A binder for this site on the symmetrical bis(5'-nucleosyl)-tetraphosphatase of Halobacteroidaceae faces a surface crowded with charge. Acidic side chains lie beside arginines, with few hydrophobic residues among them, so a group that complements one neighbor can repel the next.

Target sequence: MTEEEAIEKLKGLISEDRLEHVLAVKNEAVRLAKRFGVDVEKARWAGLLHDCAKGLSNNNLLQKAKEFGIVICDVYQDEPALLHAPVGAEIAKREFGIEDEVILKAIKVHTLGSSEMSTLDKVVFLADHIEPNRECETIDLLRKHIKKDTKGRTLNDAVRTACEDTIRYHLDLGETIHPQTIKTRNSLL

Starting minibinder, 67 residues: SNEDELKFQARRRGLSYPFLLALKALVRSGGDEEDERVFRSQVPTYPESKRAEVERFIEKVVAEVRQ

The two are predicted to dock like this:
Amino acid sequence: MTEEEAIEKLKGLISEDRLEHVLAVKNEAVRLAKRFGVDVEKARWAGLLHDCAKGLSNNNLLQKAKEFGIVICDVYQDEPALLHAPVGAEIAKREFGIEDEVILKAIKVHTLGSSEMSTLDKVVFLADHIEPNRECETIDLLRKHIKKDTKGRTLNDAVRTACEDTIRYHLDLGETIHPQTIKTRNSLL
Amino acid sequence: SNEDELKFQARRRGLSYPFLLALKALVRSGGDEEDERVFRSQVPTYPESKRAEVERFIEKVVAEVRQ
Repeated sequence: MTEEEAIEKLKGLISEDRLEHVLAVKNEAVRLAKRFGVDVEKARWAGLLHDCAKGLSNNNLLQKAKEFGIVICDVYQDEPALLHAPVGAEIAKREFGIEDEVILKAIKVHTLGSSEMSTLDKVVFLADHIEPNRECETIDLLRKHIKKDTKGRTLNDAVRTACEDTIRYHLDLGETIHPQTIKTRNSLL
Repeated sequence: SNEDELKFQARRRGLSYPFLLALKALVRSGGDEEDERVFRSQVPTYPESKRAEVERFIEKVVAEVRQ
């Protein structure tokens, strides 16, 4: 499947605002991949497809998770919307023909991260938070810091800060903080 | 969900946490008149240069909630 064919397929699956976001994340993931020395084409595809399941309702996500054999742990039962990452990885495989497990893992962990993220996983995770159409003062500072330095410490610090921003967002809205986001943040101290 | 997508759109536009709370209340009530009034009252809290964008987004949200 070509990138153009994948974009046309995405138009039928996600909202126009979400499509604009994934195109921006794709471009940001390519930029970060070049900067941090990871596979550019893998970053491009992971960025493009990371939210392909965002058009699904919570009930449809639960149904797809069962159909795909995805284990529904307590976190996913409490917040079914988080299933869009692992369900999205399966949709990328089955509907978009992505067979590369490195790409599929980057999609699977893009929302919550993990304690064992590769550099590619971190690039895609970070691109999701800093794509240029996001308006946020904390994210503007992250963009500035990343431009100065290509050392792995800078990437880890940026991913940790993105996790911290997510935690503050949920606190401010009185929403559940997902334990994996905290574990990801702590793994990058 | 519709709430998650609308919050994503609002956050991406840099809209404030009070705005997001008002949006959440409006979506959860299914468009209650008091929640809509509170939601629309957010416009004056933004700089004049941003108000037209905020108003357009508010109309989009209200329309979607009432469908």

All structures and outcomes here are computed predictions, and binding has not been measured. At the start, binder helix 1 lies against target D17, R18, H21 and the loop spanning E131 to E135, while helix 2 meets target Y169, D172 and L173. Each design is made from, and compared with, the best so far, called the working design.

The first design makes the changes E3→D and K7→Y in helix 1 and ranks about the same. Binder E3 sits near the like charge of target E175, whereas D3 has no steady contact. K7 gives up a salt bridge to target E175 for a tyrosine that only grazes target Y169, and binder K24 loses its hydrogen bond to the backbone of target L173. Reduced repulsion may offset the lost attraction. The starting sequence remains the working design.

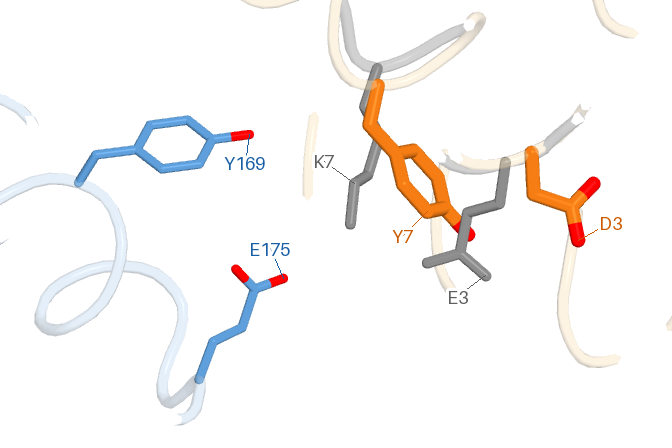
K7→Y and E3→D, with old side chains in gray, new ones in orange, and target Y169 and E175 in blue. Dashes in these pictures mark polar contacts in a single prediction; the text follows the consensus of the predictions, so the two can differ.

With Y17→M and L21→A in helix 2, the design ranks better. The flexible methionine keeps the tyrosine's packing against target Y169 and D172 and also reaches L173, while the small alanine largely withdraws from that leucine. Binder L20 now meets target Y169. The helix may fit more comfortably with less bulk, though neither change is tested alone. Both are carried forward.

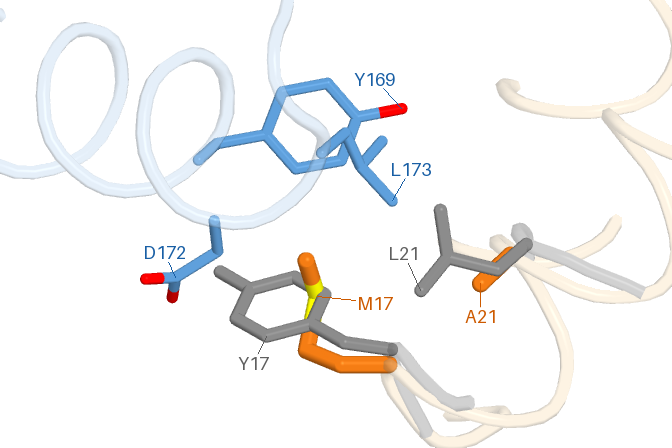
Y17→M and L21→A beside target Y169, D172 and L173.

Introducing F8→E in helix 1 and A21→E in helix 2 is expected to hurt. The F8 ring rests against target R18 and H21, whereas glutamate forms salt bridges with target R18 and K54. Binder E21 only brushes target D172 and L173, and binder R12 trades its bridges to target E20 and E131 for one to D17. The new ion pairs apparently do not repay the lost contacts.

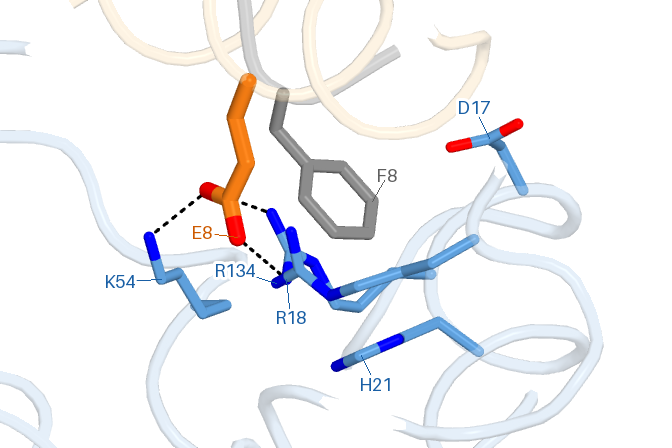
F8→E among target D17, R18, H21, K54 and R134.

A design carrying E5→Q and F8→A in helix 1 ranks much worse. Binder E5 had formed a hydrogen bond with target S15 and a salt bridge with R18, the arginine that F8 also covers. The variant cannot be placed reliably on the target, so its contacts are unknown. Removing both the charge and the ring plausibly leaves this stretch of helix unanchored.

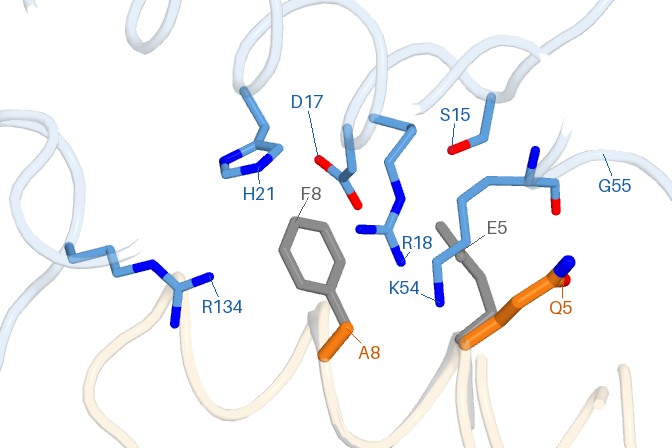
F8→A and E5→Q, overlaid on the earlier design's pose, near target S15, D17, R18 and H21.

Pairing E5→Q with R11→I, also in helix 1, is expected to reduce affinity sharply. Neutral Q5 makes hydrogen bonds to target R18 and the K54 backbone in place of the salt bridge. I11 still touches target Y169 but cannot reproduce the arginine's bridge to target D165. Binder R13 also loses its bridge to target D17, so the cost may be spread over several ion pairs.

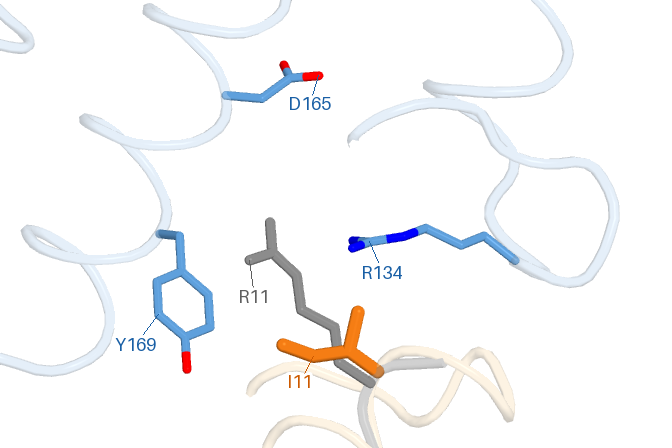
R11→I beside target R134, D165 and Y169.

With the adjacent changes R11→M and R12→S, the binder is predicted to bind worse. M11 leaves target D165 and Y169 and just skims P132 and N133. Binder R12 had bridged target E20 and E131 while lying against H21 and the loop, but serine makes only a backbone hydrogen bond to target P132. Neither replacement can pair with the nearby acids by charge, which probably contributes.

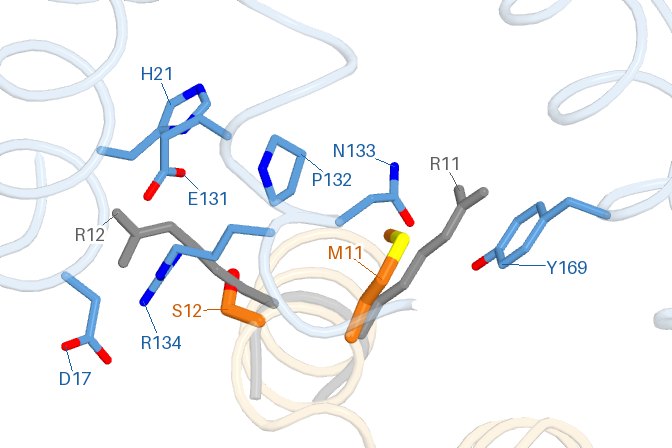
R12→S and R11→M with target H21, Y169 and the loop from E131 to R134.

The changes R11→Y in helix 1 and L26→F in helix 2 are expected to help. Tyrosine keeps the packing against target Y169 and replaces the salt bridge to D165 with a hydrogen bond, without holding a positive charge beside target R134. Binder position 26 has no steady target contact before or after. Relief of repulsion at position 11 is a plausible but unisolated cause, and both changes enter the working design.

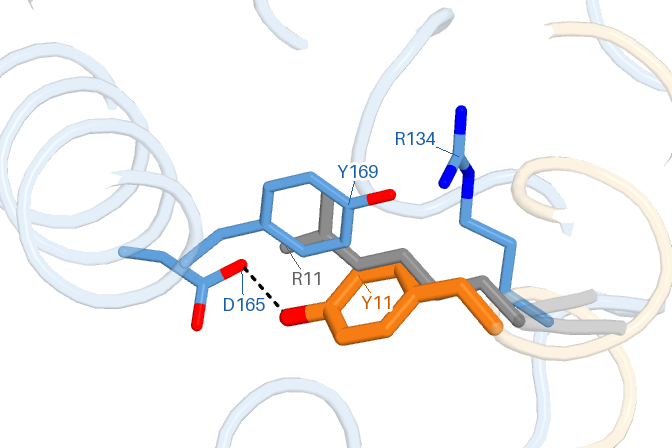
R11→Y with target R134, D165 and Y169.

Combining M17→Y in helix 2 with Q42→Y in helix 3 gives a design that ranks better. Methionine had offered only packing, against target Y169, D172 and L173. The restored tyrosine lies against target D165, R168, Y169 and D172 and forms hydrogen bonds with R134 and D165, while binder Y11 shifts its own hydrogen bond from target D165 to R134. Y17 lacked these bonds at the start, so its value may depend on the changes since made around it. Neither residue at binder position 42 steadily contacts the target, though an indirect effect is possible. Both changes are kept.

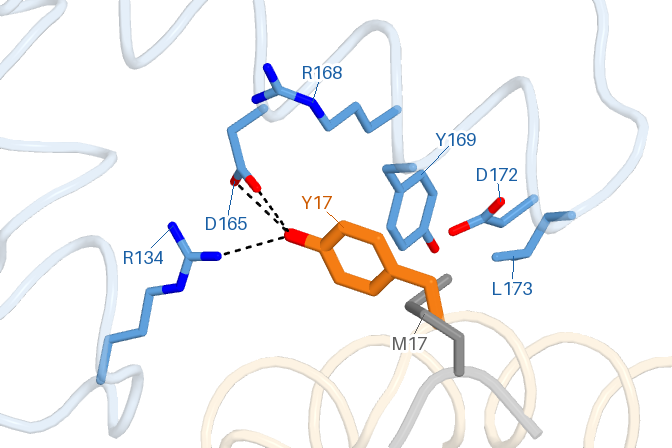
M17→Y among target R134, D165, R168, Y169, D172 and L173.

With F8→G and R12→N in helix 1, the design is predicted to bind much worse. No dependable arrangement of the complex emerges. Glycine removes the ring that lay against target R18 and H21 and tends to loosen helices, while asparagine lacks the length and charge of the arginine that bridged target E131. Either loss could be responsible.

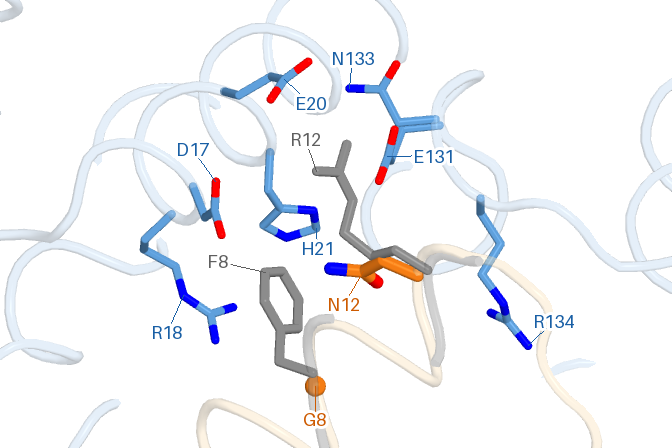
R12→N and F8→G near target R18, E20, H21, E131 and R134.

Placing tyrosines in helices 1 and 2, through F8→Y and K24→Y, is expected to hurt considerably. The binder's position is again too uncertain to assign contacts. K24 had bonded to the backbone of target L173 and formed a salt bridge with E175, which tyrosine cannot do. The added hydroxyl at position 8 may also fit poorly beside target R18 and H21, but the two effects cannot be separated.

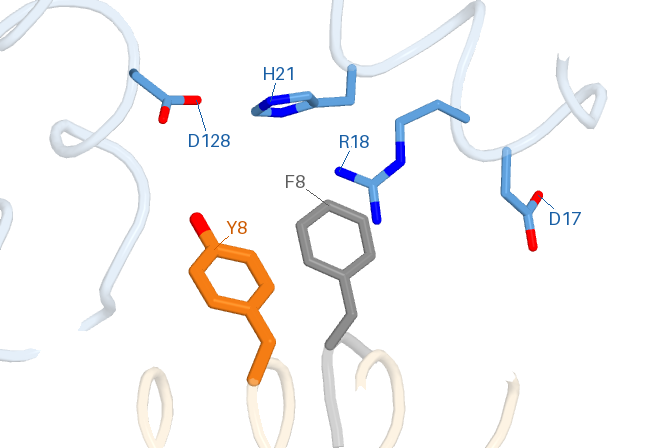
F8→Y beside target D17, R18, H21 and D128.

The design with Y11→I and Y17→W ranks far worse. Much of the packing survives, with I11 on target Y169 and W17 on target D165, R168, Y169 and D172. The hydrogen bonds to target R134 and D165 disappear, however, and binder K7, L20 and A21 all lose contact with target L173. This suggests that bulk alone does not substitute for the tyrosine pair.

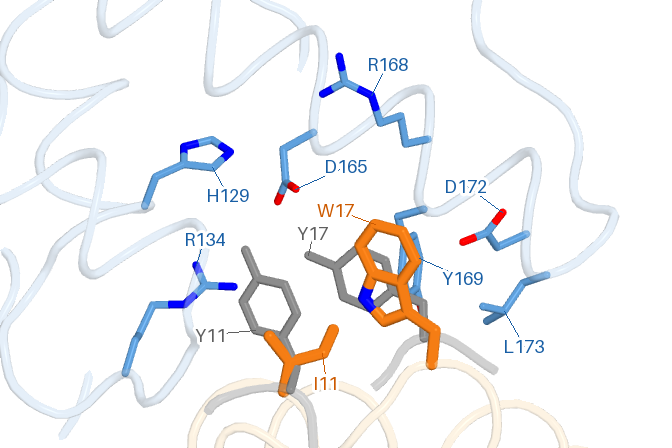
Y17→W and Y11→I among target R134, D165, R168, Y169 and D172.

Together, E5→D and R12→M in helix 1 are expected to reduce affinity greatly. The binder adopts a different pose, in which D5 bridges target R18 and K54. M12 lies against target D165, away from the arginine's partners H21, E131 and E135. The charge at position 12 may help to orient the helix, although the shorter acid at position 5 could also shift it.

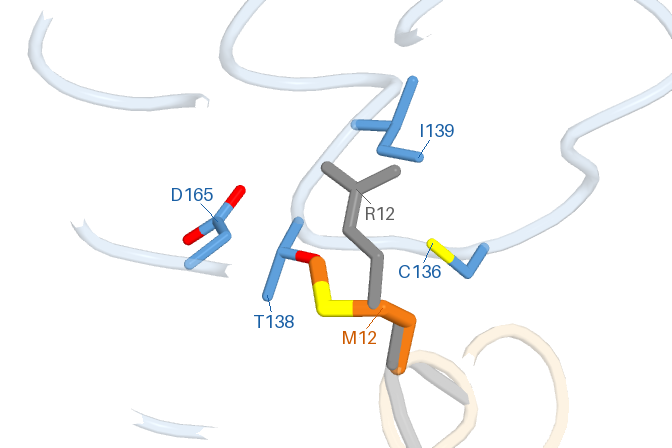
R12→M, with the old binder overlaid on the new pose, near target C136, T138, I139 and D165.

Making Y11→W and R12→G yields a design that ranks much worse. Tryptophan still covers target R134 and Y169 but lacks the hydrogen bond to R134. Glycine retains the backbone bond to target E135 and loses the side-chain contacts with H21 and E131. Ring packing and the backbone bond thus seem insufficient on their own.

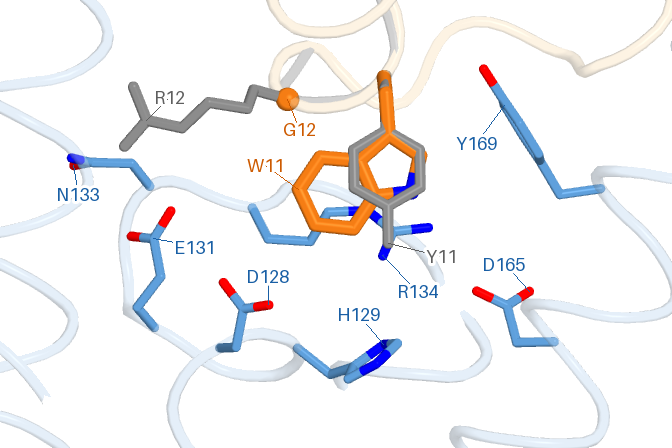
Y11→W and R12→G near target E131, R134, D165 and Y169.

With K24→N in helix 2 and E53→G in helix 4, the binder is predicted to bind far worse. The shorter, neutral asparagine reaches neither the backbone of target L173 nor E175. Glycine removes an acid from beside target E135, which ought to be favorable, but it may destabilize helix 4. That effect or the lost lysine contacts could explain the result.

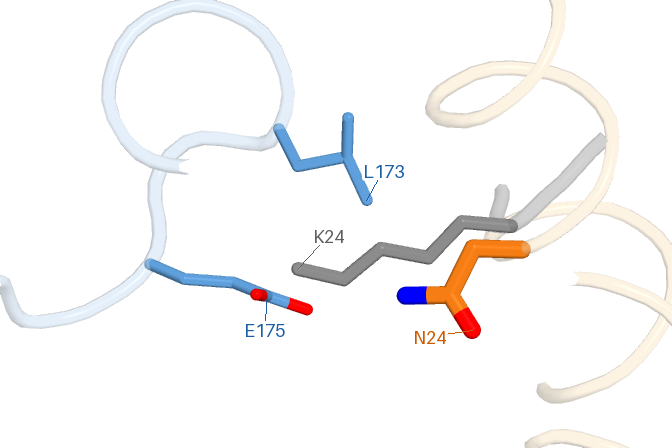
K24→N beside target L173 and E175.

The combination of F8→L in helix 1 and K50→A in helix 4 is expected to hurt badly. The variant has no trustworthy placement, leaving only the former contacts as a guide. Leucine is hydrophobic but lacks the flat face that F8 presents to target R18 and H21, and alanine cannot keep the lysine's salt bridge to target E135.

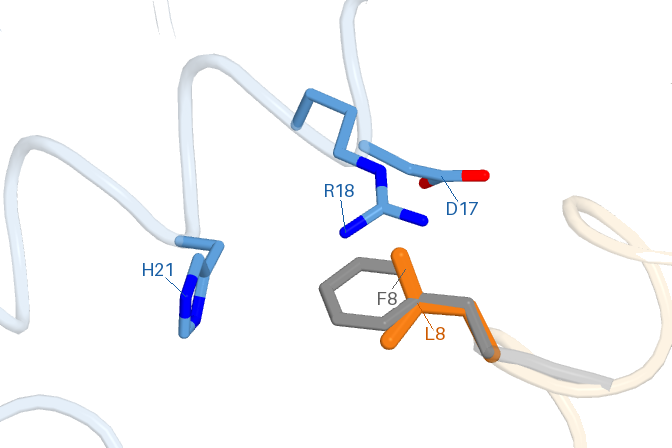
F8→L, overlaid on the earlier design's pose, near target D17, R18 and H21.

A design bearing Q9→Y in helix 1 and Y17→R in helix 2 ranks much worse. Y9 still touches target D17 but loses the glutamine's hydrogen bond to it. Binder R17 exchanges the tyrosine's hydrogen bonds for salt bridges with target D165 and D172. These contacts do not readily explain so large a drop, though the nearby positive charges of target R134 and R168 may count against another arginine.

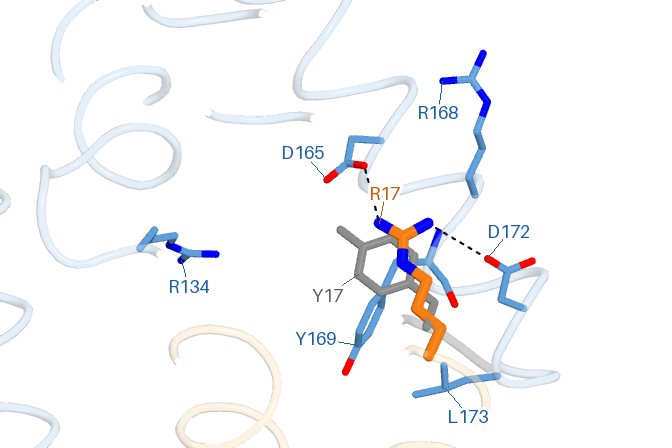
Y17→R among target R134, D165, R168, Y169, D172 and L173.

Changing R12→L in helix 1 and A21→S in helix 2 is expected to reduce affinity substantially. The complex is too uncertain to interpret in detail. Leucine cannot form the arginine's salt bridge to target E131, and serine puts a polar group where alanine met target L173, so both may contribute.

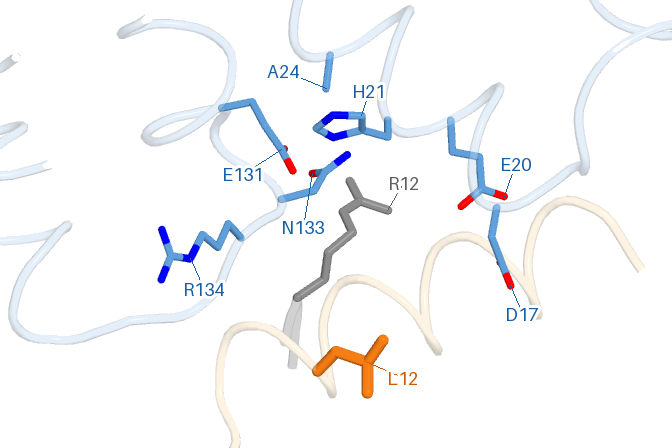
R12→L, overlaid on the earlier design's pose, near target E20, H21, E131 and R134.

The best design overall is the one produced by M17→Y and Q42→Y. It ranks far better than the start, and its interface is predicted with confidence. Because position 17 returns to tyrosine, its net changes are R11→Y, L21→A, L26→F and Q42→Y.

Final sequence: SNEDELKFQAYRRGLSYPFLAALKAFVRSGGDEEDERVFRSYVPTYPESKRAEVERFIEKVVAEVRQ

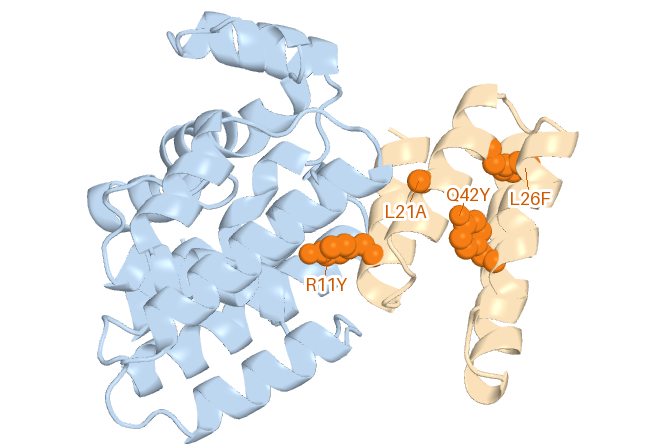
The final complex, with the target in pale blue, the binder in pale orange and side chains that differ from the start as orange spheres.

Since the changes come in pairs, preferences at single positions are inferences. On binder helix 1, the predictions favor phenylalanine at position 8 against target R18 and H21, and arginine at 12 to reach target E131. Every design that replaces either ranks worse. Beside them, glutamate at 5 pairs with target R18, and glutamine at 9 forms a hydrogen bond with target D17. Tyrosines are favored at binder positions 11 and 17, where their rings cover target Y169 and their neutral hydroxyls suit the opposite charges of target R134 and D165.

At the edges, the predictions favor a small nonpolar residue at binder position 21 beside target L173, and lysines at 24 and 50 facing target E175 and E135, respectively. Binder positions 3 and 7 appear more tolerant. The changes to avoid are those that strip charge from position 5, 12 or 24, alter the ring at 8, or exchange the paired tyrosines' hydrogen bonds for plain bulk or a positive charge next to target R134.